The starting design is a 75-residue minibinder that rests its second and third helices against a mostly helical face of 6,7-dimethyl-8-ribityllumazine synthase from Pseudomonadota. All structures and outcomes here are computed, so any change in binding is a prediction rather than a measurement.

Target: MKDQLRIGLVIGSFHKEACETMRDAAKAEATRLGLEVNEERWVPGSMEKPLAVKRMLAKPTIDAVVTLGIIERGETGHGRTMGHAVIQALIQLQLAADKPVGVGILGPDILPEQIPARLVPYAQDAVRAVQVMLSQKAG

Starting design: SRFKSPEAERIYEELRALYRRLMRVVRAGSRLSDEALEEAFALFVRLSNEAFDSGDQNAMLMALAVRNIFQFSPL

Co-folded model of the target and the binder:
């Protein structure tokens, strides 16, 4: 059994090339922070993230999950409402599994020209949040 | 004693100042101009990288506090 903490990635496929940039940045940051990425799962969009995150959190080989993506205002017709619902679901999943879920999701209020500069930092920040929570150990 | 080094303390204080600046905008219900937002974000990215390079827990936590403003608050 490895003593390195292991995380999974759940990545939305909307804006696929941008999300590949986020995936790569998350993997690089995880390595730099001493975390192993041992599962990567792509889903159609943010609506599908909660189920994929739930399934990944249930695995004893996963200590935390980082979920990445982009929500535009028009995704599924109600970008702000869906974004709120997805975040609420992810919070509940984190609490139920007692494992951190890091969120690196752009939007819905982001302008398209603002996206490129945020891909890497948002992905890195999601991993950093998980690393800090894992380092604090459950009390 | 609270910080690993004077450099970590400087990083923390710069992040705290940025946090306070952004929170004034959020509390006022206002918005930054596009230019001011991009300048604030670039500053945050630099400071966050420095915080996590330092390994100082206070600096890292302050960086995550600022990150949460960008992730979850309108600016």
């Amino acid at each position: 059994m490895k003593d390195q903490l292991r995380i999974g990635l759940v990545i939305g496929s909307f804006h696929k090339e941008a999300c590949e940039t986020m995936r790569d940045a998350a993997k690089a940051e995880a390595t730099r922070l001493g975390l192993e990425v041992n599962e990567e799962r792509w889903v159609p969009g943010s609506m599908e993230k909660p189920l994929a995150v739930k399934r990944m959190l249930a695995k004893p080989t996963i200590d935390a999950v980082v979920t990445l993506g982009i929500i535009e205002r028009g995704e599924t017709g109600h970008g702000r409402t869906m974004g709120h619902a997805v975040i609420q679901a992810l919070i509940q999943l984190q609490l139920a599994a007692d494992k951190p879920v890091g969120v690196g999701i752009l939007g819905p209020d982001i302008l398209p020209e603002q996206i490129p500069a945020r891909l890497v930092p948002y992905a890195q920040d999601a991993v950093r949040a998980v690393q800090v929570m894992l380092s604090q150990k459950a009390g | 004693s609270r910080f690993k080094s004077p450099e970590a303390e400087r990083i923390y204080e710069e992040l705290r100042a940025l946090y306070r600046r952004l929170m004034r905008v959020v509390r006022a219900g206002s918005r930054l101009s596009d230019e001011a937002l991009e300048e604030a974000f670039a500053l945050f990215v630099r400071l966050s990288n420095e915080a996590f390079d330092s390994g100082d827990q206070n600096a890292m936590l302050m960086a995550l506090a600022v990150r949460n403003i960008f992730q979850f608050s309108p600016l």

From the binder's helix 2, Phe41, Phe44, Val45 and Phe52 lie along the target between Arg118 and Val132. Ser48 and Asn49 hydrogen-bond to the target's Arg128, while Glu38 and Asp53 form salt bridges with its Arg118 and Arg32. Helix 3 contributes Leu64, Arg67, Phe70, Gln71 and Phe72. Each round mutates the best binder so far, called the parent sequence.

## Round 1: Position 70

What does F70M do? It is predicted to bind more weakly than the parent sequence. Phe70 hydrogen-bonds through its backbone to the target's Tyr122, whereas Met70 only grazes that residue. Methionine has the same backbone, so the ring may help hold it in position.

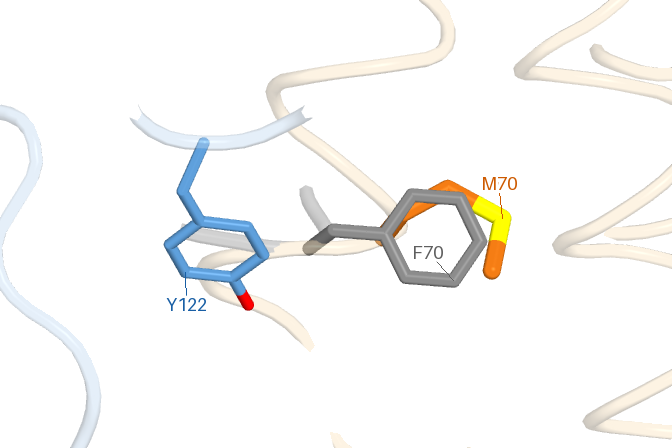
F70M beside the target's Tyr122, with the old side chain in gray, the new one in orange and target residues in blue. In every panel, a dashed line is a polar contact in that particular model; the description keeps to bonds found in a majority of the models.

## Round 2: Positions 38 and 53

How does E38M/D53Q fare? It scores far below the parent sequence, and no reliable pose emerges. Both acids that paired with the target's Arg118 and Arg32 become neutral. Losing those attractions together may be the cause, but neither mutation can be blamed individually.

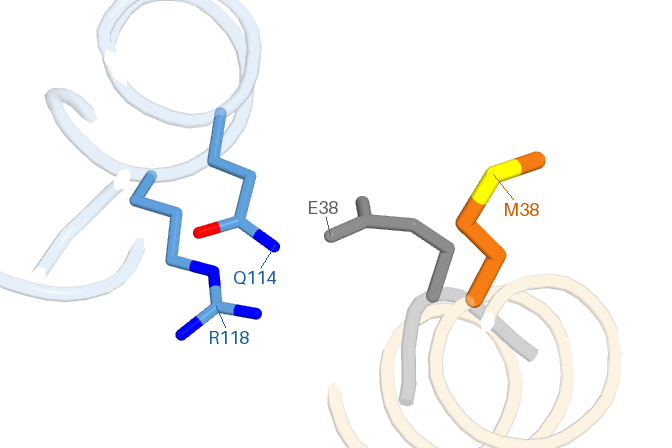
E38M with the target's Gln114 and Arg118.

## Round 3: Position 64

What happens with L64M? The calculation disfavors it. Leu64 nestles against the target's Arg128, Ala129 and Val132, and Met64 lets go of Val132. The binder's Phe52 picks up the target's Leu33, but branched leucine seems to fill its own spot better than a flexible, unbranched chain.

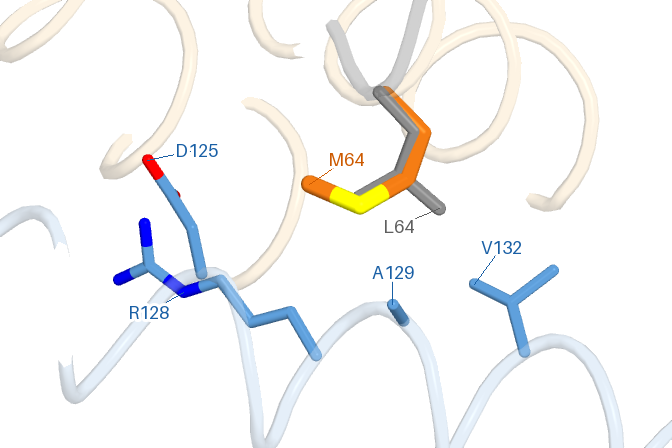
L64M among the target's Asp125, Arg128, Ala129 and Val132.

## Round 4: Positions 67 and 70

And R67K/F70L? This pair is expected to hurt badly, leaving the binder's placement uncertain. Arg67 donates a hydrogen bond to the target's Val103 backbone and leans on its Asp125. Lysine keeps the charge but lacks arginine's broad, flat tip, and leucine removes the ring near the target's Tyr122. Either could contribute.

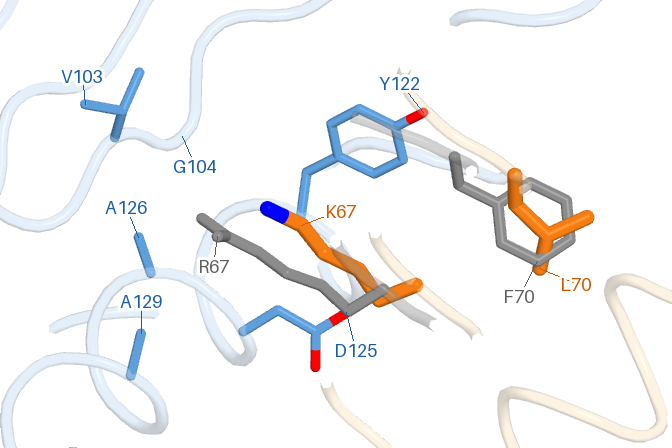
R67K/F70L near the target's Val103, Tyr122 and Asp125.

## Round 5: Position 67

What about R67N alone? It is far inferior by the score, again without a dependable pose. Asparagine can donate hydrogen bonds, but it is neutral and probably too short to reach the target's Val103 backbone. This single mutation marks Arg67 as a likely anchor.

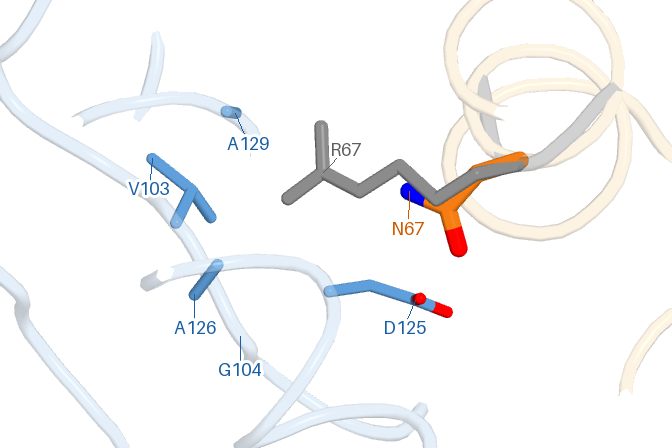
R67N, laid onto the parent's pose, near the target's Val103 and Asp125.

## Round 6: Positions 41 and 70

Where does F41L/F70N land? Far below the parent sequence, with no trustworthy model of the complex. Phe41 spreads across the target's Arg118, Pro121 and Tyr122, and Phe70 meets the same tyrosine. Removing both rings plausibly strips too much from this patch, though their separate costs are unknown.

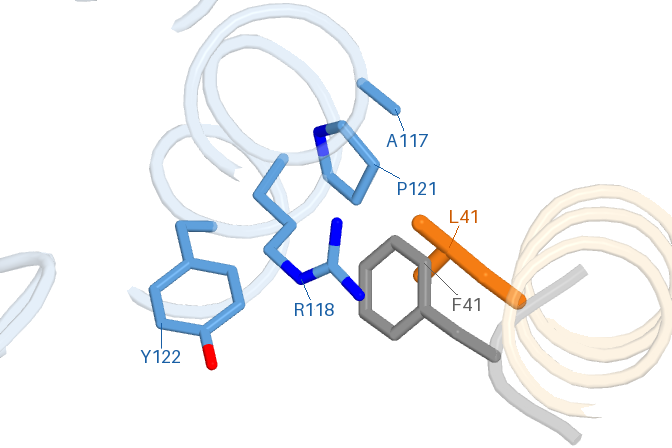
F41L with the target's Ala117, Arg118, Pro121 and Tyr122.

## Round 7: Position 52

What comes of F52W? It is predicted to bind more tightly and becomes the parent sequence. Trp52 keeps phenylalanine's contacts with the target's Arg128 and Val132 and extends to Leu33, suggesting that the larger ring covers more nonpolar surface. The binder's Phe72 also gains the target's Val103. The salt bridge from the binder's Asp53 to Arg32 disappears, so it is apparently dispensable here.

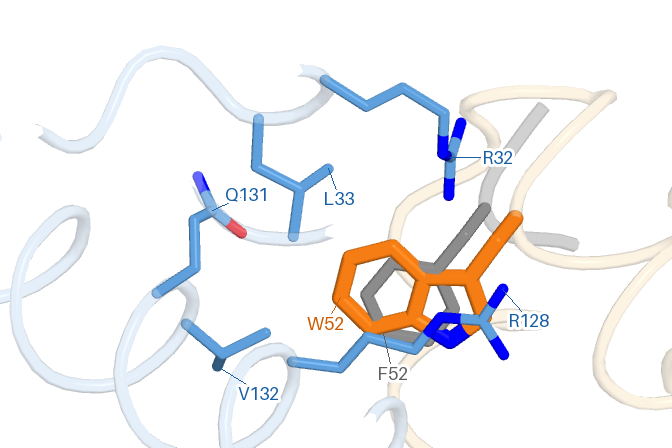
F52W among the target's Arg32, Leu33, Arg128, Gln131 and Val132.

## Round 8: Position 44

How is F44M judged? The calculation strongly disfavors it. Phe44 rests on the target's Asp125, which Met44 hardly reaches. Although Trp52 gains a hydrogen bond to the target's Gln131, the binder's Ser48 and Leu64 lose Arg128, and its Phe70 loses the bond to Tyr122. A rigid ring at 44 may steady both helices on the target.

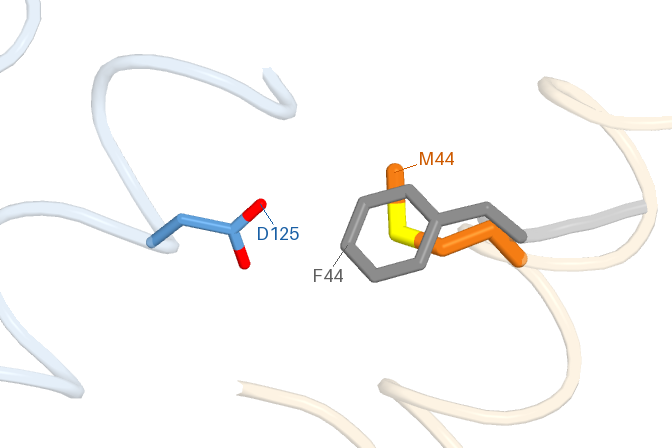
F44M next to the target's Asp125.

## Round 9: Position 41

What is the effect of F41W? It scores below the parent sequence. Trp41 retains phenylalanine's packing on the target's Arg118, Pro121 and Tyr122, and even adds a hydrogen bond to the Ala117 backbone. The contacts do not explain the drop.

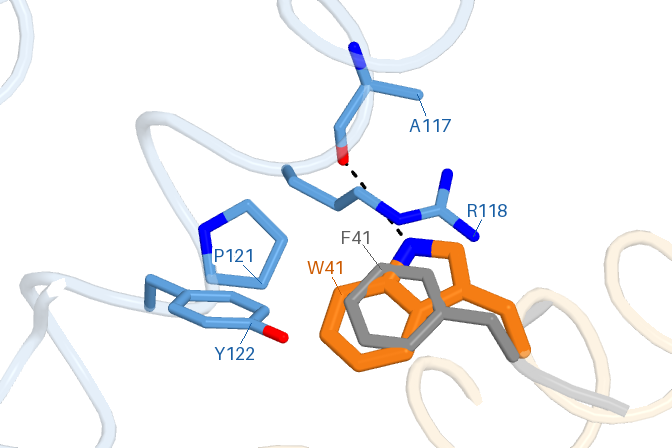
F41W against the target's Ala117, Arg118, Pro121 and Tyr122.

## Round 10: Positions 31 and 48

How does R31S/S48N compare? It is expected to hurt. The binder's loop residue Arg31 only brushes the target's Asp109, and Ser31 makes no lasting contact. Asn48 hydrogen-bonds to the target's Asp125 in place of serine's partner, Arg128. Meanwhile the binder's Phe44 loses Asp125 and its Asn49 loses Arg128, so the new bond may come at its neighbors' expense.

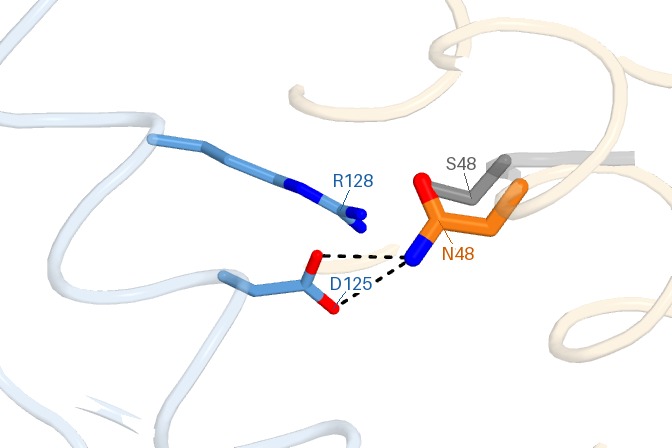
S48N with the target's Asp125 and Arg128.

## Round 11: Positions 49 and 64

What follows from N49Y/L64F? The pair is far inferior by the score, and its pose is unresolved. Asn49 hydrogen-bonds to the target's Arg128, and Leu64 packs against that same residue as well as Ala129 and Val132. Two bulky rings may crowd this area, though either might be enough.

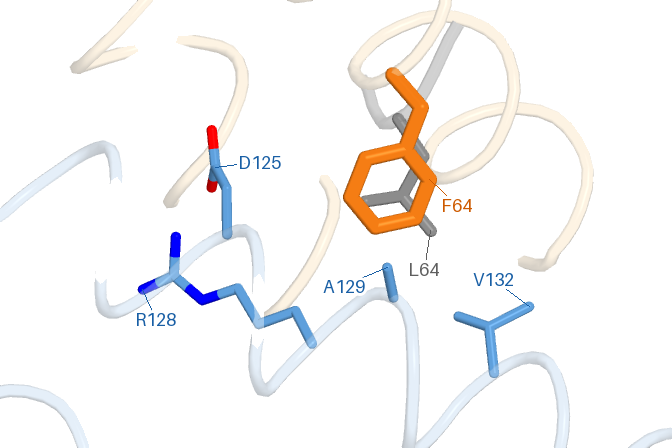
L64F near the target's Asp125, Arg128, Ala129 and Val132.

## Round 12: Positions 38 and 44

What does E38N/F44H bring? The calculation favors it, and both mutations join the parent sequence. Asn38 replaces the salt bridge to the target's Arg118 with a hydrogen bond. His44 keeps a flat ring but now hydrogen-bonds to the target's Asp125, a sensible way to meet a carboxylate. The binder's Ser48 loses its bond to Arg128 and Trp52 slips off Leu33, yet the pair comes out ahead. The credit cannot be divided.

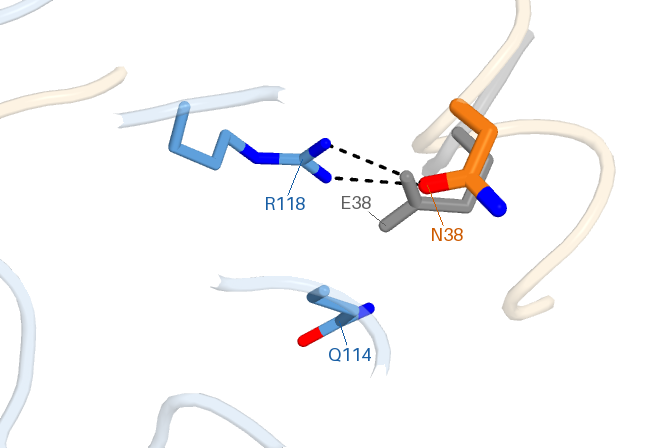
E38N beside the target's Gln114 and Arg118.

## Round 13: Positions 5 and 37

And S5T/L37D? It is expected to help and is carried forward. Neither serine nor threonine at 5 holds a target contact. Leu37 merely skims the target's Gln114 and Arg118, whereas Asp37 forms a salt bridge with Arg118, giving it an acidic partner again. That is the likelier source of the gain, though it is not tested alone. The binder's Asp34 also ends up near the target's Glu113, a possible repulsion.

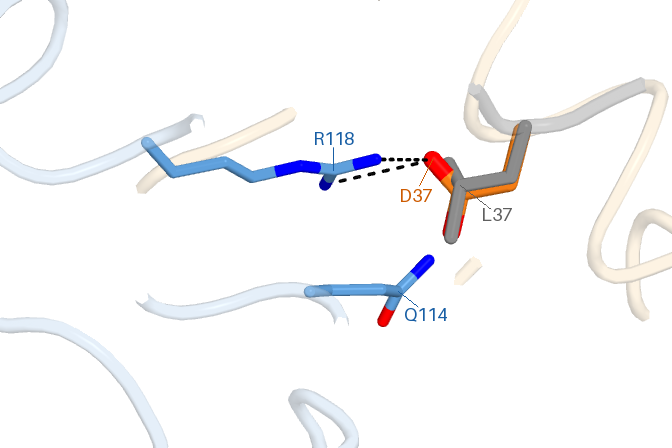
L37D beside the target's Gln114 and Arg118.

## Round 14: Positions 44 and 64

How does H44Y/L64V perform? It is predicted to bind more weakly. Tyr44 keeps the hydrogen bond to the target's Asp125 and packs on it too, and the binder's Ser48 regains Arg128. However, the shorter Val64 touches only Ala129, giving up the target's Arg128 and Val132. That lost packing is the more obvious suspect, although tyrosine is not cleared.

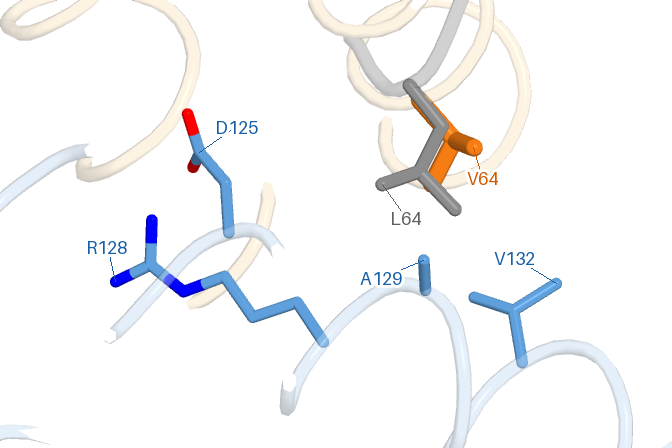
L64V among the target's Asp125, Arg128, Ala129 and Val132.

## Round 15: Positions 61 and 64

What happens with L61E/L64F? It scores far below the parent sequence, and the binder shifts on the target. Glu61 loses leucine's light touch on the target's Val132 and Gln136, while Phe64 keeps Arg128 and Ala129 but misses Val132. The binder's Arg67 comes away from Val103 and Asp125, and its Phe70 loses the Tyr122 bond, despite a new bond from Trp52 to the target's Gln131. An oversized ring at 64 could be displacing helix 3, but it never appears without another mutation.

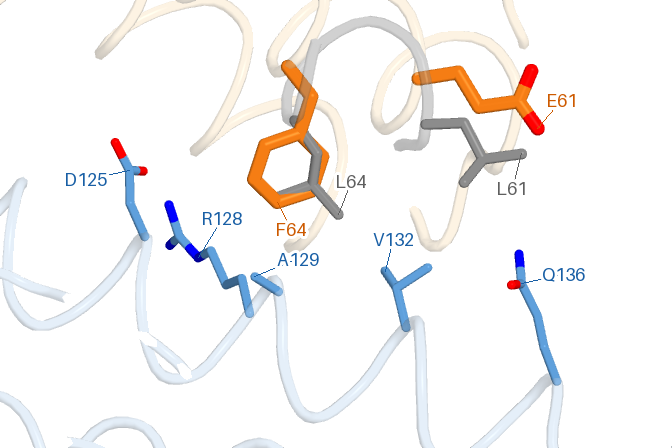
L61E/L64F near the target's Arg128, Ala129, Val132 and Gln136.

## Round 16: Positions 48 and 71

Where does S48Q/Q71I stand? It is strongly disfavored by the calculation. Gln48 packs on the target's Asp125, where serine had only faint contact with Arg128. Gln71 lies against the target's Val103 and Tyr122 and hydrogen-bonds to the Ile105 backbone; Ile71, with no polar group on its side chain, keeps only Tyr122. The binder's Phe72 loses Val103 as well. Easing the Asp34 repulsion with the target's Glu113 apparently cannot offset this weaker hold on the strand.

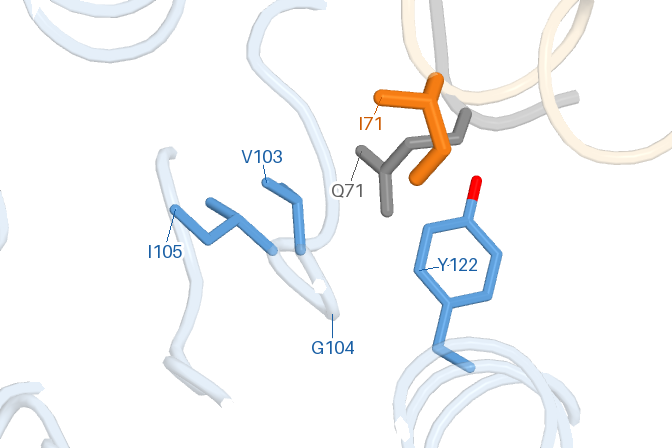
Q71I with the target's Val103, Gly104, Ile105 and Tyr122.

## Round 17: Positions 61 and 72

What does L61W/F72K do? It is inferior by the score. Trp61 settles on the target's Val132 and Gln136, which leucine only grazes, but Lys72 abandons phenylalanine's packing on the target's Ile87 and Val103. The binder's Asp37 and Trp52 gain hydrogen bonds to Gln114 and Gln131, and its Asp34 moves clear of Glu113. Giving up the hydrophobic contact at 72 probably outweighs all of this.

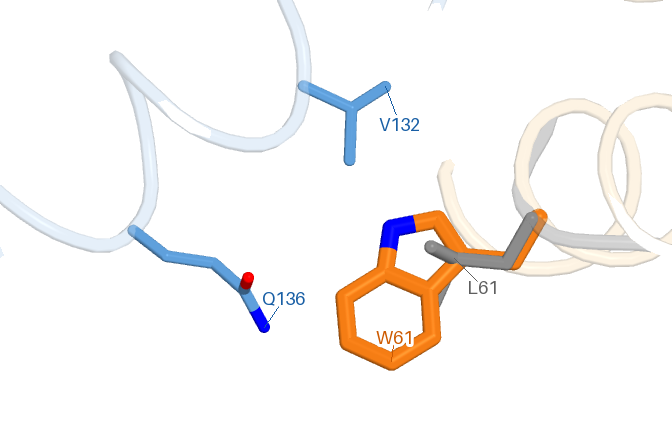
L61W against the target's Val132 and Gln136.

## What the target wants

The best design comes from round 13 and carries S5T/L37D/E38N/F44H/F52W. It scores far above the start, with a confidently predicted interface.

Final design: SRFKTPEAERIYEELRALYRRLMRVVRAGSRLSDEADNEAFALHVRLSNEAWDSGDQNAMLMALAVRNIFQFSPL

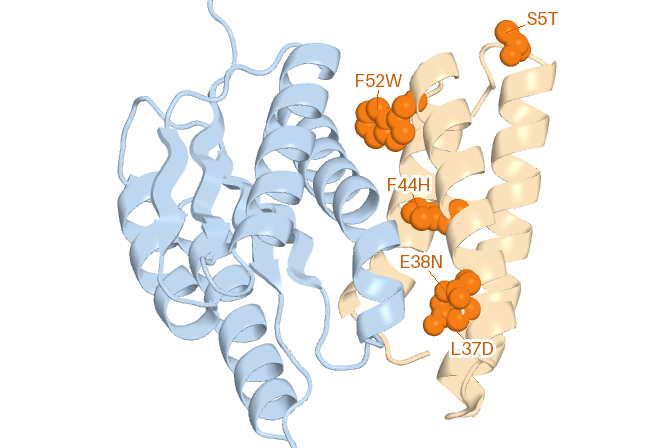
The final complex, with the target in pale blue, the binder in pale orange and side chains that differ from the start as orange spheres.

On the binder's helix 2, the predictions favor polar partners for the target's charges: Asp37 and Asn38 at Arg118, a hydrogen-bonding ring such as His44 at Asp125, and Asn49 at Arg128. Between them, Phe41 and Val45 cover the target's Pro121, and farther along a large aromatic, Trp52, lies over Arg128 and Val132.

On helix 3, they favor the original residues. Leucine suits 64, where every replacement with a usable pose loses the target's Val132. Long, polar Arg67 and Gln71 bond to the backbone of the target's strand, Phe70 sits by its Tyr122, and Phe72 supplies nonpolar packing on its Ile87 and Val103.

The calculations argue against shortening Arg67, putting methionine at 44, 64 or 70, and enlarging Phe41. Designs with a longer side chain at 48 or a charge at 72 also fall behind, though only in paired mutations. Like charges remain close, with the binder's Arg31 near the target's Arg80 and its Asp34 near Glu113, and their cost is unknown. Overall, the predictions favor new contacts that leave helix 3's hold on the target intact.